An arginine sits on a strand of the target, a PA14 domain-containing protein from Hyphomicrobiales, offering a positive charge beside a patch of prolines and alanines. The binder is a nanobody, numbered sequentially along its chain rather than by an antibody scheme. All structures and effects on binding here come from a prediction model, not from laboratory tests.

Target sequence: MHRRHAIIALCTLLAAPLSAAAQTPIAGLKPADPQPTADKLAAGLAVNYHFDFTTNISKLNENGKTVGAPITHLEWDMGSGKVLTSDKDDGVQAHIFGFIRFPAPGTYVFEVNSNDGVRLEIGGKKIWEDGDVHADRLSPAIPVAVPSAGLYPIKILYFERKNTATLEVFWALPGGKRSSIPADAIVHLKR

Starting nanobody: QVQLQESGGGLVQAGGSLRLSCAASGYTSSIYAMGWYRQAPGKEREFVAAIDNDGITFYADSVKGRFTISRDNAKNTVYLQMNSLKPEDTAVYYCAAAKVGRDATTYWGQGTQVTVSS

The predicted pose of the binder on its target:
């Protein structure tokens, strides 16, 4: 009869898990293939709007028929004013899409602040979802394994029901601190 | 398939400057971006700067305004001009070159030591 009591007990007492988000980067992001060439790209992300109320990201109409002006930055603290590039204060559903440029491989860290609901997808992977009606709410730090430099598809589904609106997306470059995503990092196919 | 050779590292006093070079050789026609990472003892490798084939540049916040990345396409060489150096910039600096698409790959140099004395 083998007795291995002491080793197991030490491991269980000292093994406080870190947050899964802090230790397990989201993986399997797919870069655009083929990579869009610069002559086919325009600055900022494309946006389609649907103007109606919703209370959950799962009900958002991704096929909105109103083309908005491009989203040229990802830090929108809009108060009670117009939502993103739309002319509406309330009842706005946005399908924001295009490409994000990663300059290098490595583990990036994302944070998303939203009011109301949001879903962020990059390279075919869901990075964050906070899809209910709520006031400003910041995600945890979300580690994301970027396998190679280049352009990756990005989709942001966002809605604002009433009152104030916020949509902010931040990143940290590998080994760095949280910073703004620069305007040159977001592009879309010319419409 | 791609070989990277760094040069220009060394010892410098705080407030000084260095210029790193990285020359790519071999099959270089499909390189999308080149850049620099650094690693200090006991720390994880961190991104420093990159430039892509469209000339778009990216910088870590810790070096923005002090470091400048540039590229000589005719020589397949990137440069990192490091000004106003601080002891915190002490690290091994690694050049990286990236291919993208179906055969995405990152190539790494052997590294060059930069030491900033106070």
């Amino acid at each position: 009869m083998h007795r291995r009591h002491a080793i197991i007990a030490l491991c269980t007492l000292l093994a406080a898990p870190l947050s899964a988000a802090a230790q397990t980067p989201i993986a399997g992001l797919k870069p655009a293939d083929p990579q869009p060439t610069a002559d086919k790209l325009a600055a900022g992300l494309a946006v389609n709007y649907h103007f109606d109320f919703t209370t959950n990201i799962s009900k958002l109409n991704e096929n909105g028929k109103t083309v908005g002006a491009p989203i040229t930055h990802l830090e929108w603290d809009m108060g009670s004013g117009k939502v993103l590039t739309s002319d509406k204060d309330d009842g706005v559903q946005a399908h924001i899409f295009g490409f994000i440029r990663f300059p290098a491989p490595g583990t990036y860290v994302f944070e998303v602040n939203s009011n109301d609901g949001v879903r962020l997808e990059i390279g075919g992977k869901k990075i964050w979802e906070d899809g209910d009606v709520h006031a400003d709410r910041l995600s945890p730090a979300i580690p994301v394994a970027v396998p190679s430099a280049g352009l990756y598809p990005i989709k942001i589904l966002y809605f604002e029901r009433k009152n104030t609106a916020t949509l902010e997306v931040f990143w940290a470059l590998p080994g760095g601190k949280r910073s703004s995503i620069p305007a040159d990092a977001i592009v879309h196919l010319k419409r | 398939q791609v070989q990277l050779q760094e040069s220009g590292g060394g010892l410098v006093q705080a407030g000084g400057s260095l210029r790193l070079s990285c020359a790519a050789s071999g099959y270089t026609s499909s390189i999308y971006a080149m850049g620099w990472y650094r690693q200090a003892p006991g720390k994880e490798r961190e991104f420093v700067a990159a430039i892509d084939n469209d000339g778009i540049t990216f910088y870590a916040d810790s070096v923005k305004g002090r470091f400048t990345i540039s590229r000589d396409n005719a020589k397949n060489t990137v440069y990192l001009q490091m000004n106003s150096l601080k002891p915190e910039d002490t690290a091994v600096y690694y050049c990286a070159a990236a291919k993208v698409g179906r055969d995405a790959t990152t190539y790494w140099g052997q590294g060059t030591q930069v030491t900033v004395s106070s």

That arginine is the target's Arg101. It forms salt bridges with the binder's Asp52 and Asp54 in CDR2 and a hydrogen bond with Tyr32 in CDR1. The binder's Phe58 lies against it and against target Pro103, Trp171, Pro182 and Ala185, while CDR3 reaches target Gln35, Pro105 and Ala149. Each mutant is compared with the reference, the best design so far, initially this one.

## Mutant 1

With A33V, A50L and G101V, predicted binding is reduced. The binder's Ala33 (CDR1) and Ala50 (CDR2) only graze target Pro103, and its Gly101 (CDR3) grazes target Gln35. All three grow, so crowding is plausible, but the mutant has no reliable pose to check.

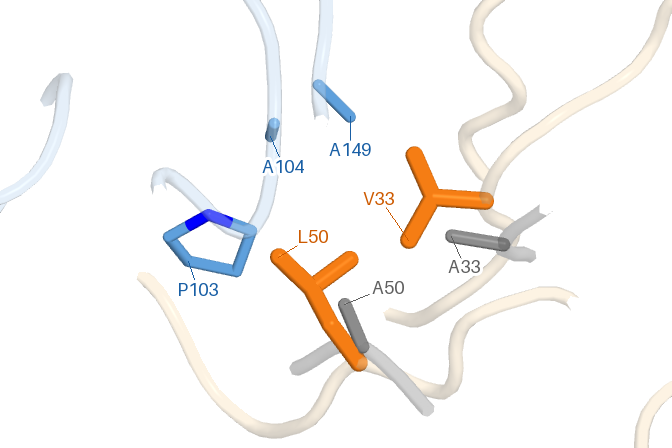
A33V and A50L near target Pro103, Ala104 and Ala149, with old side chains gray, new ones orange and target residues blue. Throughout, dashed lines are the polar contacts of just the one model drawn; the discussion ignores those that don't recur across predictions.

## Mutant 2

A50K, Y59S and V100I weaken the modelled interaction. In the reference, binder Val100 rests on target Gln35 and Ala149, and Tyr59 brushes target Leu173. Lysine at 50 might put a charge against the nonpolar target Pro103, though the model cannot place this mutant with confidence.

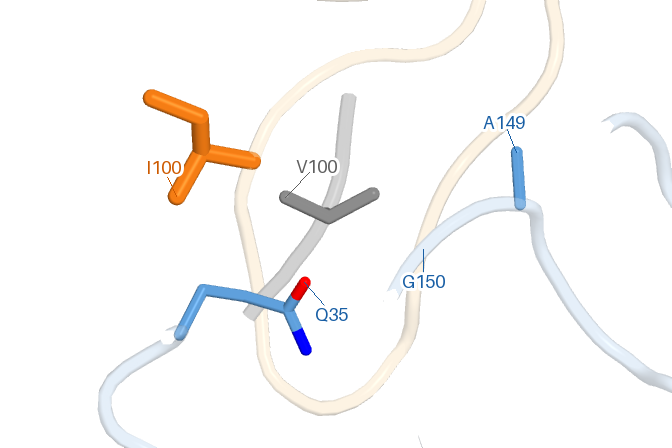
V100I overlaid on the reference pose, with target Gln35, Ala149 and Gly150.

## Mutant 3

Three CDR3 changes, K99E, V100P and R102D, improve predicted binding. Binder Arg102 only skimmed target Asp33, whereas Asp102 forms a salt bridge with target Lys30. Pro100 keeps valine's contact with target Gln35 but not Ala149, and Glu99 lightly meets target Ser148 and Ala149, where lysine had no steady partner. The binder's Gly101 gains a backbone hydrogen bond to target Ser148, while its Tyr32 loses the bond to target Arg101.

A stiffer, more acidic loop may suit this edge of the site, although no single change is isolated. All three are carried forward.

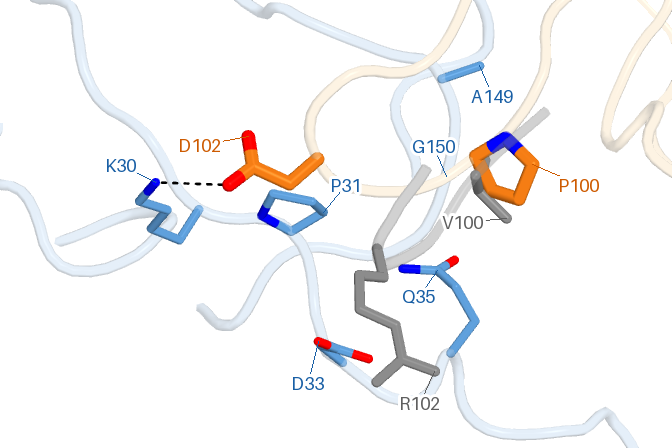
V100P and R102D with target Lys30, Asp33, Gln35 and Ala149.

## Mutant 4

E99R and P100V make the modelled interaction much weaker, and no dependable pose emerges. They restore a positive charge at binder position 99, near target Ser148, and remove the proline resting on target Gln35. Either could unsettle CDR3.

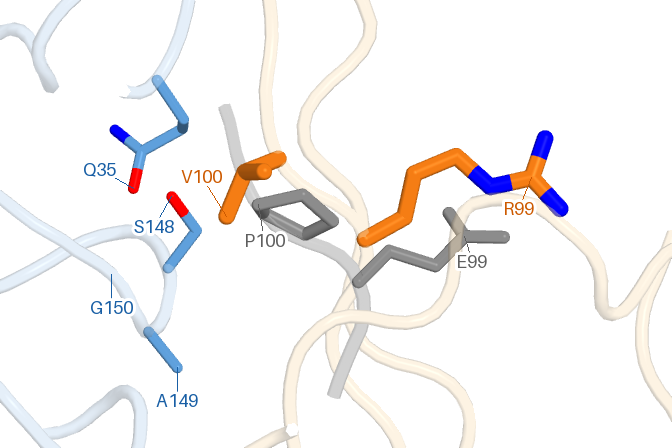
P100V and E99R with target Gln35, Ser148 and Ala149.

## Mutant 5

The combination of Y32G, F58H and G101R is far inferior by the predicted score. Glycine removes the binder ring that covered target Ala149 and Gly150, histidine makes the ring against target Pro103 and Trp171 more polar, and arginine replaces the glycine bonded to target Ser148. With the pose uncertain, these costs cannot be separated.

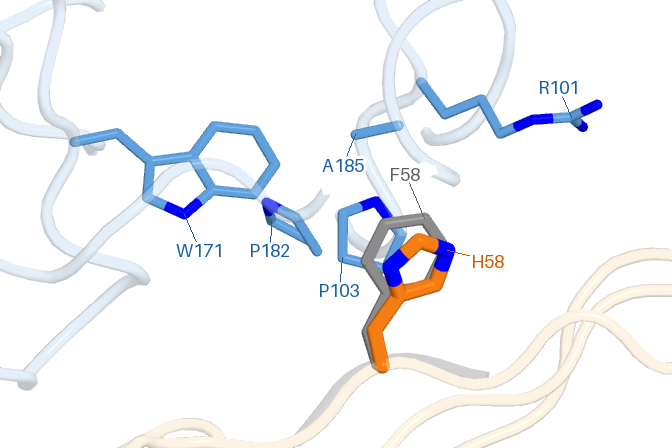
F58H overlaid on the reference pose, with target Arg101, Pro103 and Trp171.

## Mutant 6

Predicted binding is greatly improved by N53R and A98F. In CDR2, Asn53 had no steady contact, but the longer Arg53 hydrogen-bonds to the backbone of target Pro36. In CDR3, Ala98 hardly reached target Pro105 and Ala149, while Phe98 lies against both and against target Ala104, apparently filling a nonpolar gap.

Binder Ala33 also settles onto target Pro103, and Asp54 onto target Arg101. The framework's Tyr37 and Glu46 lose contacts, evidently an affordable price. Both changes enter the reference and share the credit.

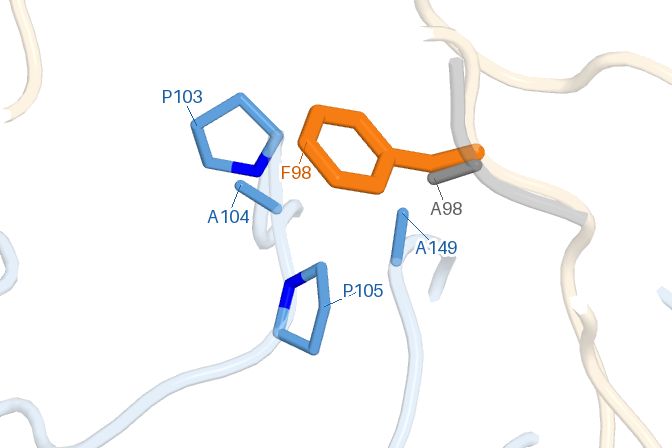
A98F with target Pro103, Ala104, Pro105 and Ala149.

## Mutant 7

D52V and D54Y sharply reduce predicted binding. Both binder salt bridges to target Arg101 disappear, with Val52 touching target Pro103 and Tyr54 target Ala38 instead. Binder Ala33 and Arg53 lose their contacts too. The new nonpolar contacts seem a poor substitute for pairing with the arginine's charge.

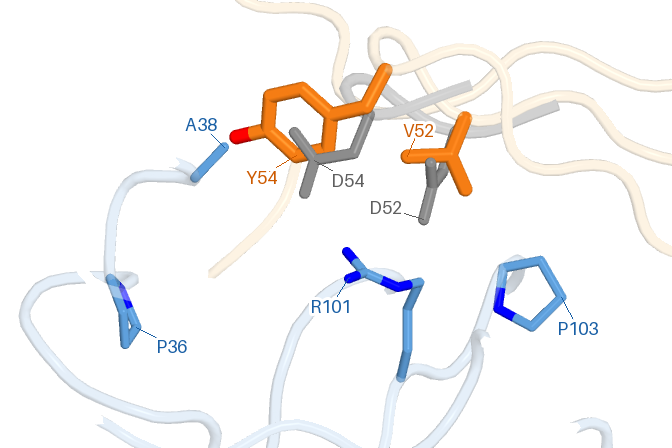
D54Y and D52V with target Ala38, Arg101 and Pro103.

## Mutant 8

The modelled interaction gets stronger with I56P and T106D. Binder Pro56 in CDR2 leans on target Arg101 and Asp184 just as isoleucine did, and Asp106 in CDR3, like threonine, only brushes target Pro105. Elsewhere, binder Tyr32 regains its hydrogen bond to target Arg101, and Asp102 now rests on target Pro31.

The contacts at the changed positions do not explain the gain, though proline may steady CDR2. Both changes are kept.

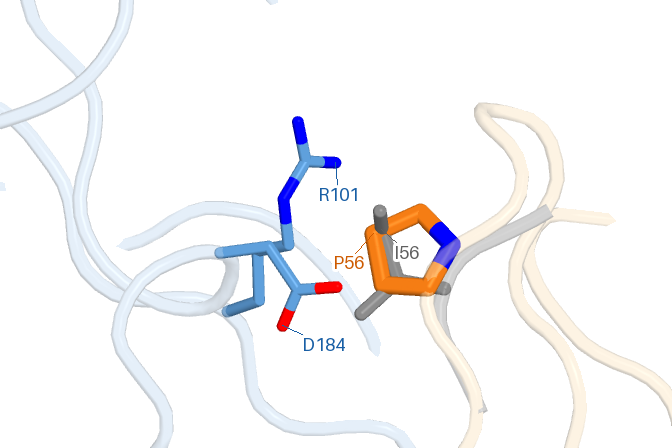
I56P with target Arg101 and Asp184.

## Mutant 9

R53D, F58K and F98D leave predicted binding greatly reduced, without a trustworthy pose. Aspartate at binder position 53 cannot donate arginine's hydrogen bond to target Pro36. The other changes put charges where phenylalanines covered nonpolar surface around target Trp171 and Pro105, and burying an unpaired charge is generally costly.

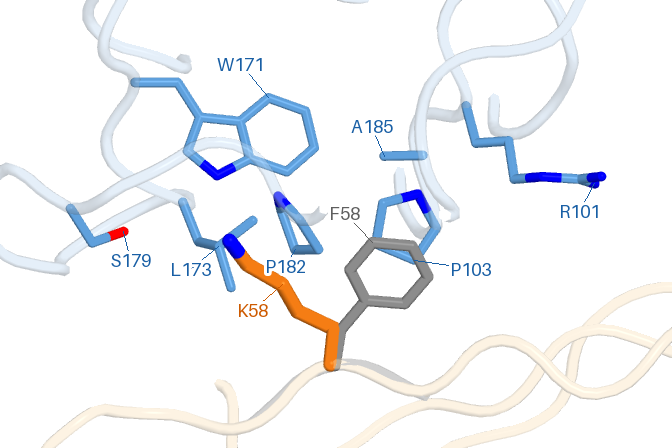
F58K overlaid on the reference pose, with target Pro103, Trp171 and Ala185.

## Mutant 10

E99R and P100V, applied to the current reference, are again far inferior by the predicted score, and the pose is unresolved. The contacts gained since mutant 4 apparently cannot make up for altering the binder's Glu99 and Pro100 beside target Ser148 and Gln35.

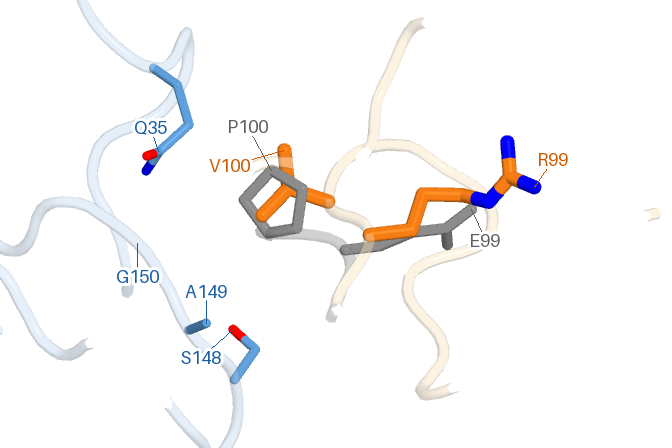
P100V and E99R overlaid on the reference pose, with target Gln35, Ser148 and Ala149.

## Mutant 11

With A50P and A104L, the modelled interaction gets much weaker. Binder Pro50 presses on target Pro103, which alanine only grazed. Binder Leu104 in CDR3 trades alanine's faint contact with target Ser148 for target Pro105, Gly106, Ala145 and Val146. These contacts belong to a different pose, however, so they are not simply additions to the existing interface.

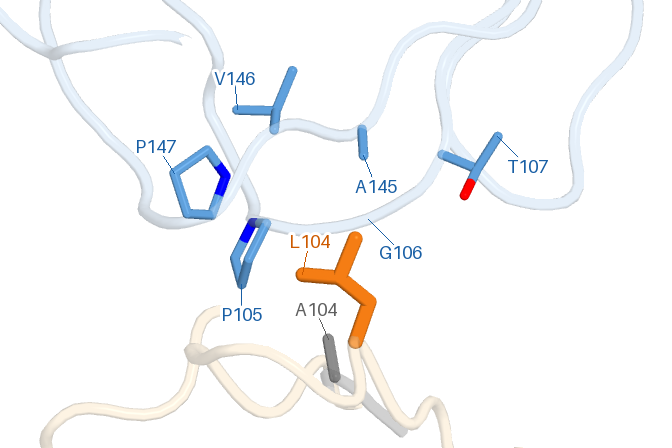
A104L, with the old binder overlaid on the new pose, near target Pro105, Gly106, Ala145 and Val146.

## Mutant 12

Predicted binding falls steeply with F98R, G101S and D102G. Binder position 98 swaps its ring for a charge beside target Pro105 and Ala149, and position 102 loses the side chain lying on target Pro31. Serine at 101 may disfavor the backbone shape that bonds to target Ser148, but no firm pose is available to confirm this.

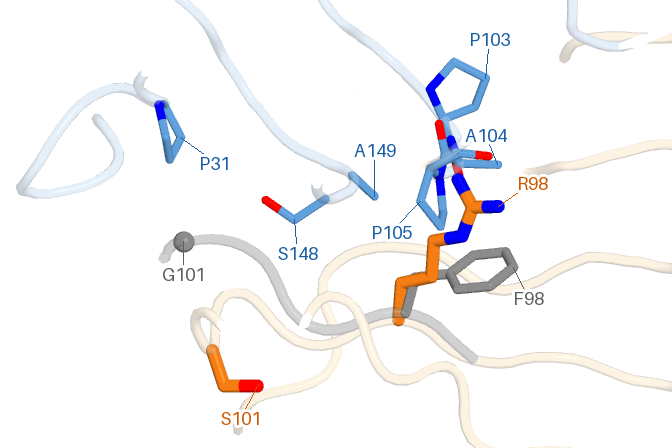
F98R and G101S overlaid on the reference pose, with target Pro105, Ser148 and Ala149.

## Mutant 13

P100S and A104L weaken the modelled interaction. Binder Ser100 still meets target Gln35, while Leu104 finds no steady partner, losing even alanine's light touch on target Ser148. Binder Asp54 and Phe58 gain contacts, but Phe98 leaves target Ala149 and Asp102 leaves target Pro31. This suggests that proline may matter more for shaping CDR3 than for its own contact, though leucine could also be responsible.

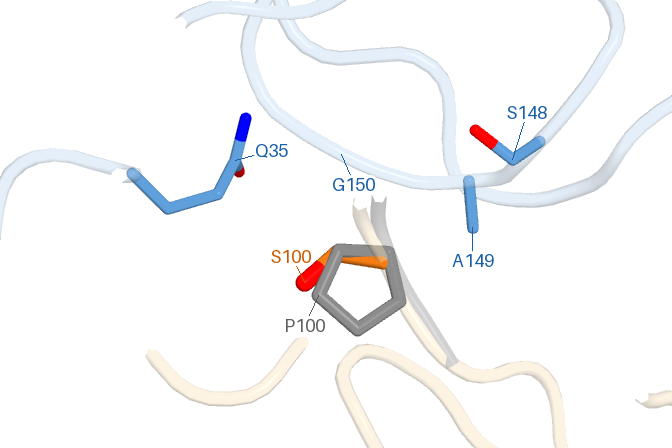
P100S with target Gln35, Ser148 and Ala149.

## Mutant 14

Y59R, E99G and G101A are together far inferior by the predicted score. Binder Arg59 skims target Leu173 as tyrosine did, and Gly99 retains only a slight contact with target Ala149. Binder Ala101 touches target Pro31 but lacks glycine's backbone bond to target Ser148.

The hydrogen bonds from binder Tyr32 to target Arg101 and from binder Asp61 to target Lys177 also go, as does Phe98's contact with target Ala149. Extra packing by binder Asp54 and Phe58 does not appear to compensate.

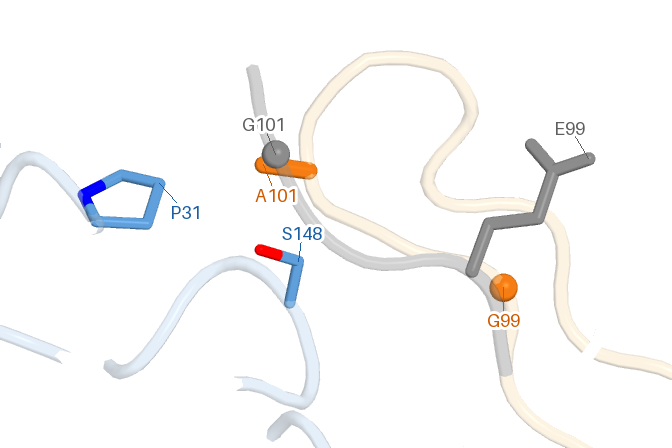
G101A and E99G with target Pro31 and Ser148.

## Mutant 15

Y32I and F58L greatly reduce predicted binding. Binder Ile32 contacts target Gln35 and Ala149 but leaves Gly150, and it has no hydroxyl to bond with target Arg101. Binder Leu58 keeps target Pro103 and Trp171, exchanging Ala185 for Leu173. Neighboring contacts shuffle, and binder Asp102 comes off target Pro31. Hydrophobicity alone seems insufficient at one or both of these aromatic positions.

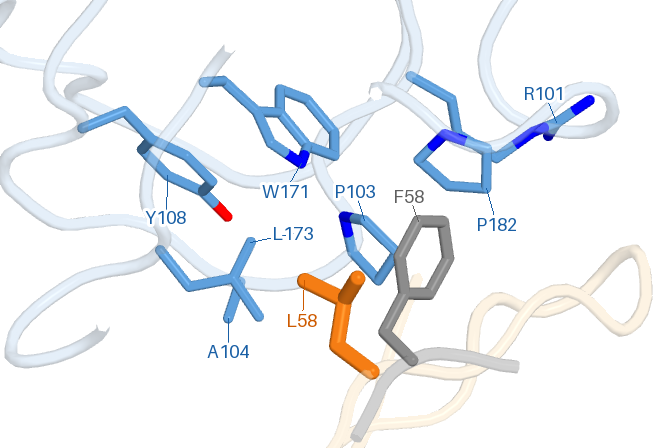
F58L with target Pro103, Trp171 and Leu173.

## Mutant 16

The modelled interaction is much weaker with A33S, F98D and D102R, and its geometry is uncertain. Serine adds polarity to the binder against target Pro103, aspartate replaces the ring on target Pro105 and Ala149, and arginine reverses the charge beside target Pro31. Every mutant with a charge at 98 has fared badly, though always alongside other changes.

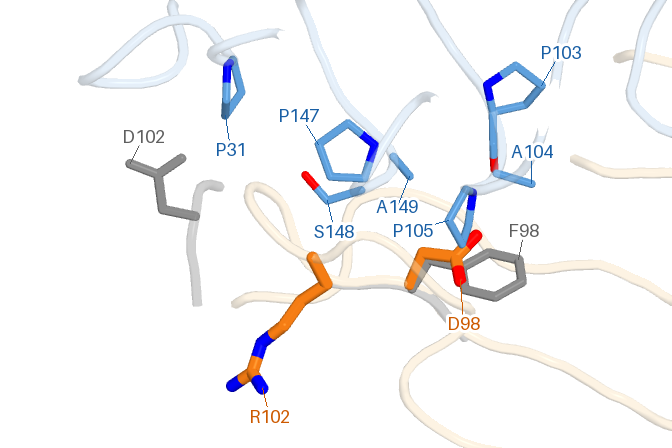
F98D and D102R overlaid on the reference pose, with target Pro31, Pro105 and Ala149.

## Mutant 17

For Y32L and F58L, predicted binding is sharply reduced, and the model settles on no convincing pose. Like isoleucine in mutant 15, leucine at binder position 32 cannot hydrogen-bond to target Arg101. Both mutants also remove the ring against target Trp171, so the two losses remain entangled.

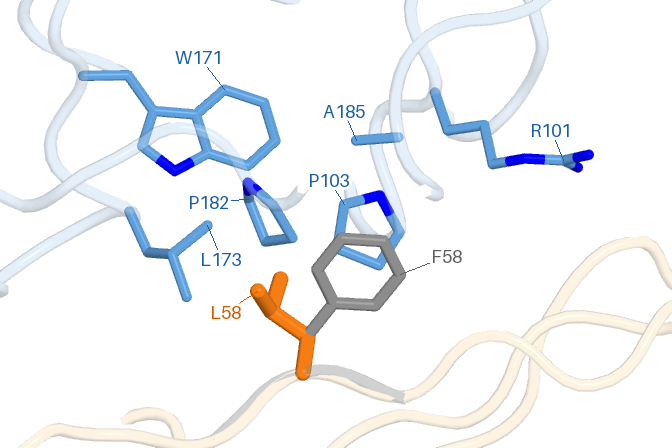
F58L overlaid on the reference pose, with target Arg101, Pro103 and Trp171.

## Mutant 18

P56G and P100D make the modelled interaction far weaker. The binder loses the prolines that rested on target Arg101 and Asp184 and on target Gln35. Both replacements free the backbone, which may loosen CDR2 and CDR3, but without a reliable pose that remains an inference.

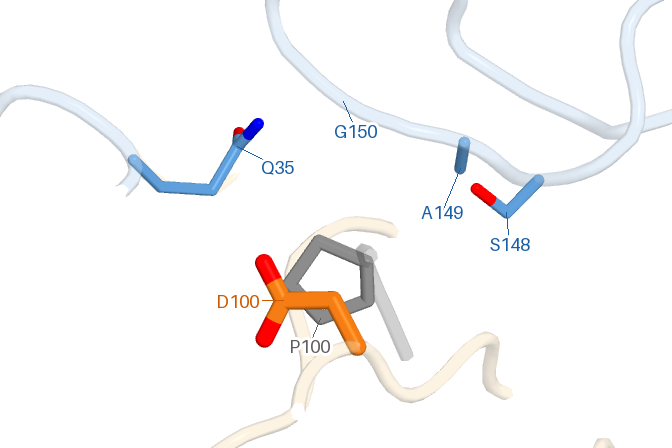
P100D overlaid on the reference pose, with target Gln35, Ser148 and Ala149.

## The resulting design

Mutant 8 is the best overall, carrying N53R, I56P, A98F, K99E, V100P, R102D and T106D. Its predicted binding is greatly improved over the start, and its interface is modelled with confidence.

Final sequence: QVQLQESGGGLVQAGGSLRLSCAASGYTSSIYAMGWYRQAPGKEREFVAAIDRDGPTFYADSVKGRFTISRDNAKNTVYLQMNSLKPEDTAVYYCAAFEPGDDATDYWGQGTQVTVSS

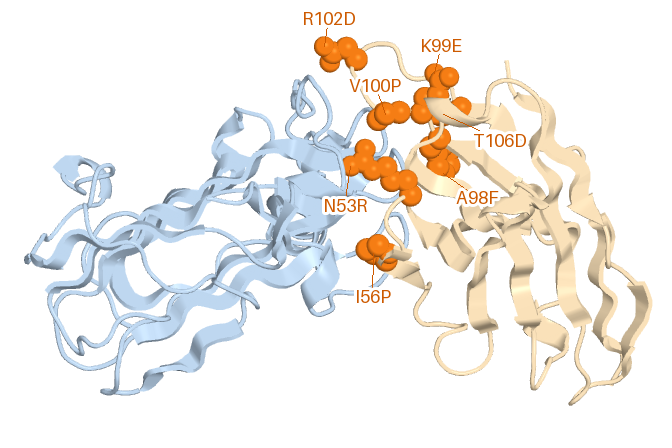
The whole final complex, with the target pale blue, the binder pale orange and side chains that differ from the start as orange spheres.

## What the target wants

Around target Arg101, the predictions favor aspartates at binder positions 52 and 54 and a hydrogen-bonding tyrosine at 32. On the nonpolar surface they favor phenylalanines, with binder position 58 against target Pro103, Trp171 and Ala185, and 98 against target Ala104, Pro105 and Ala149. Arginine at binder position 53 reaches the backbone of target Pro36, while framework Phe47 and Asp61 hold target Leu173 and Lys177.

The favored loops have prolines at 56 and 100, acidic residues at 99 and 102, and glycine at 101, whose backbone bonds to target Ser148. Small alanines remain preferred at binder positions 33, 50 and 104.

The predictions argue against enlarging those small residues, stripping the acids from beside target Arg101, or replacing the aromatic rings with charged or aliphatic side chains. Because every mutant combines changes, these preferences are firmer as a pattern than at any single position.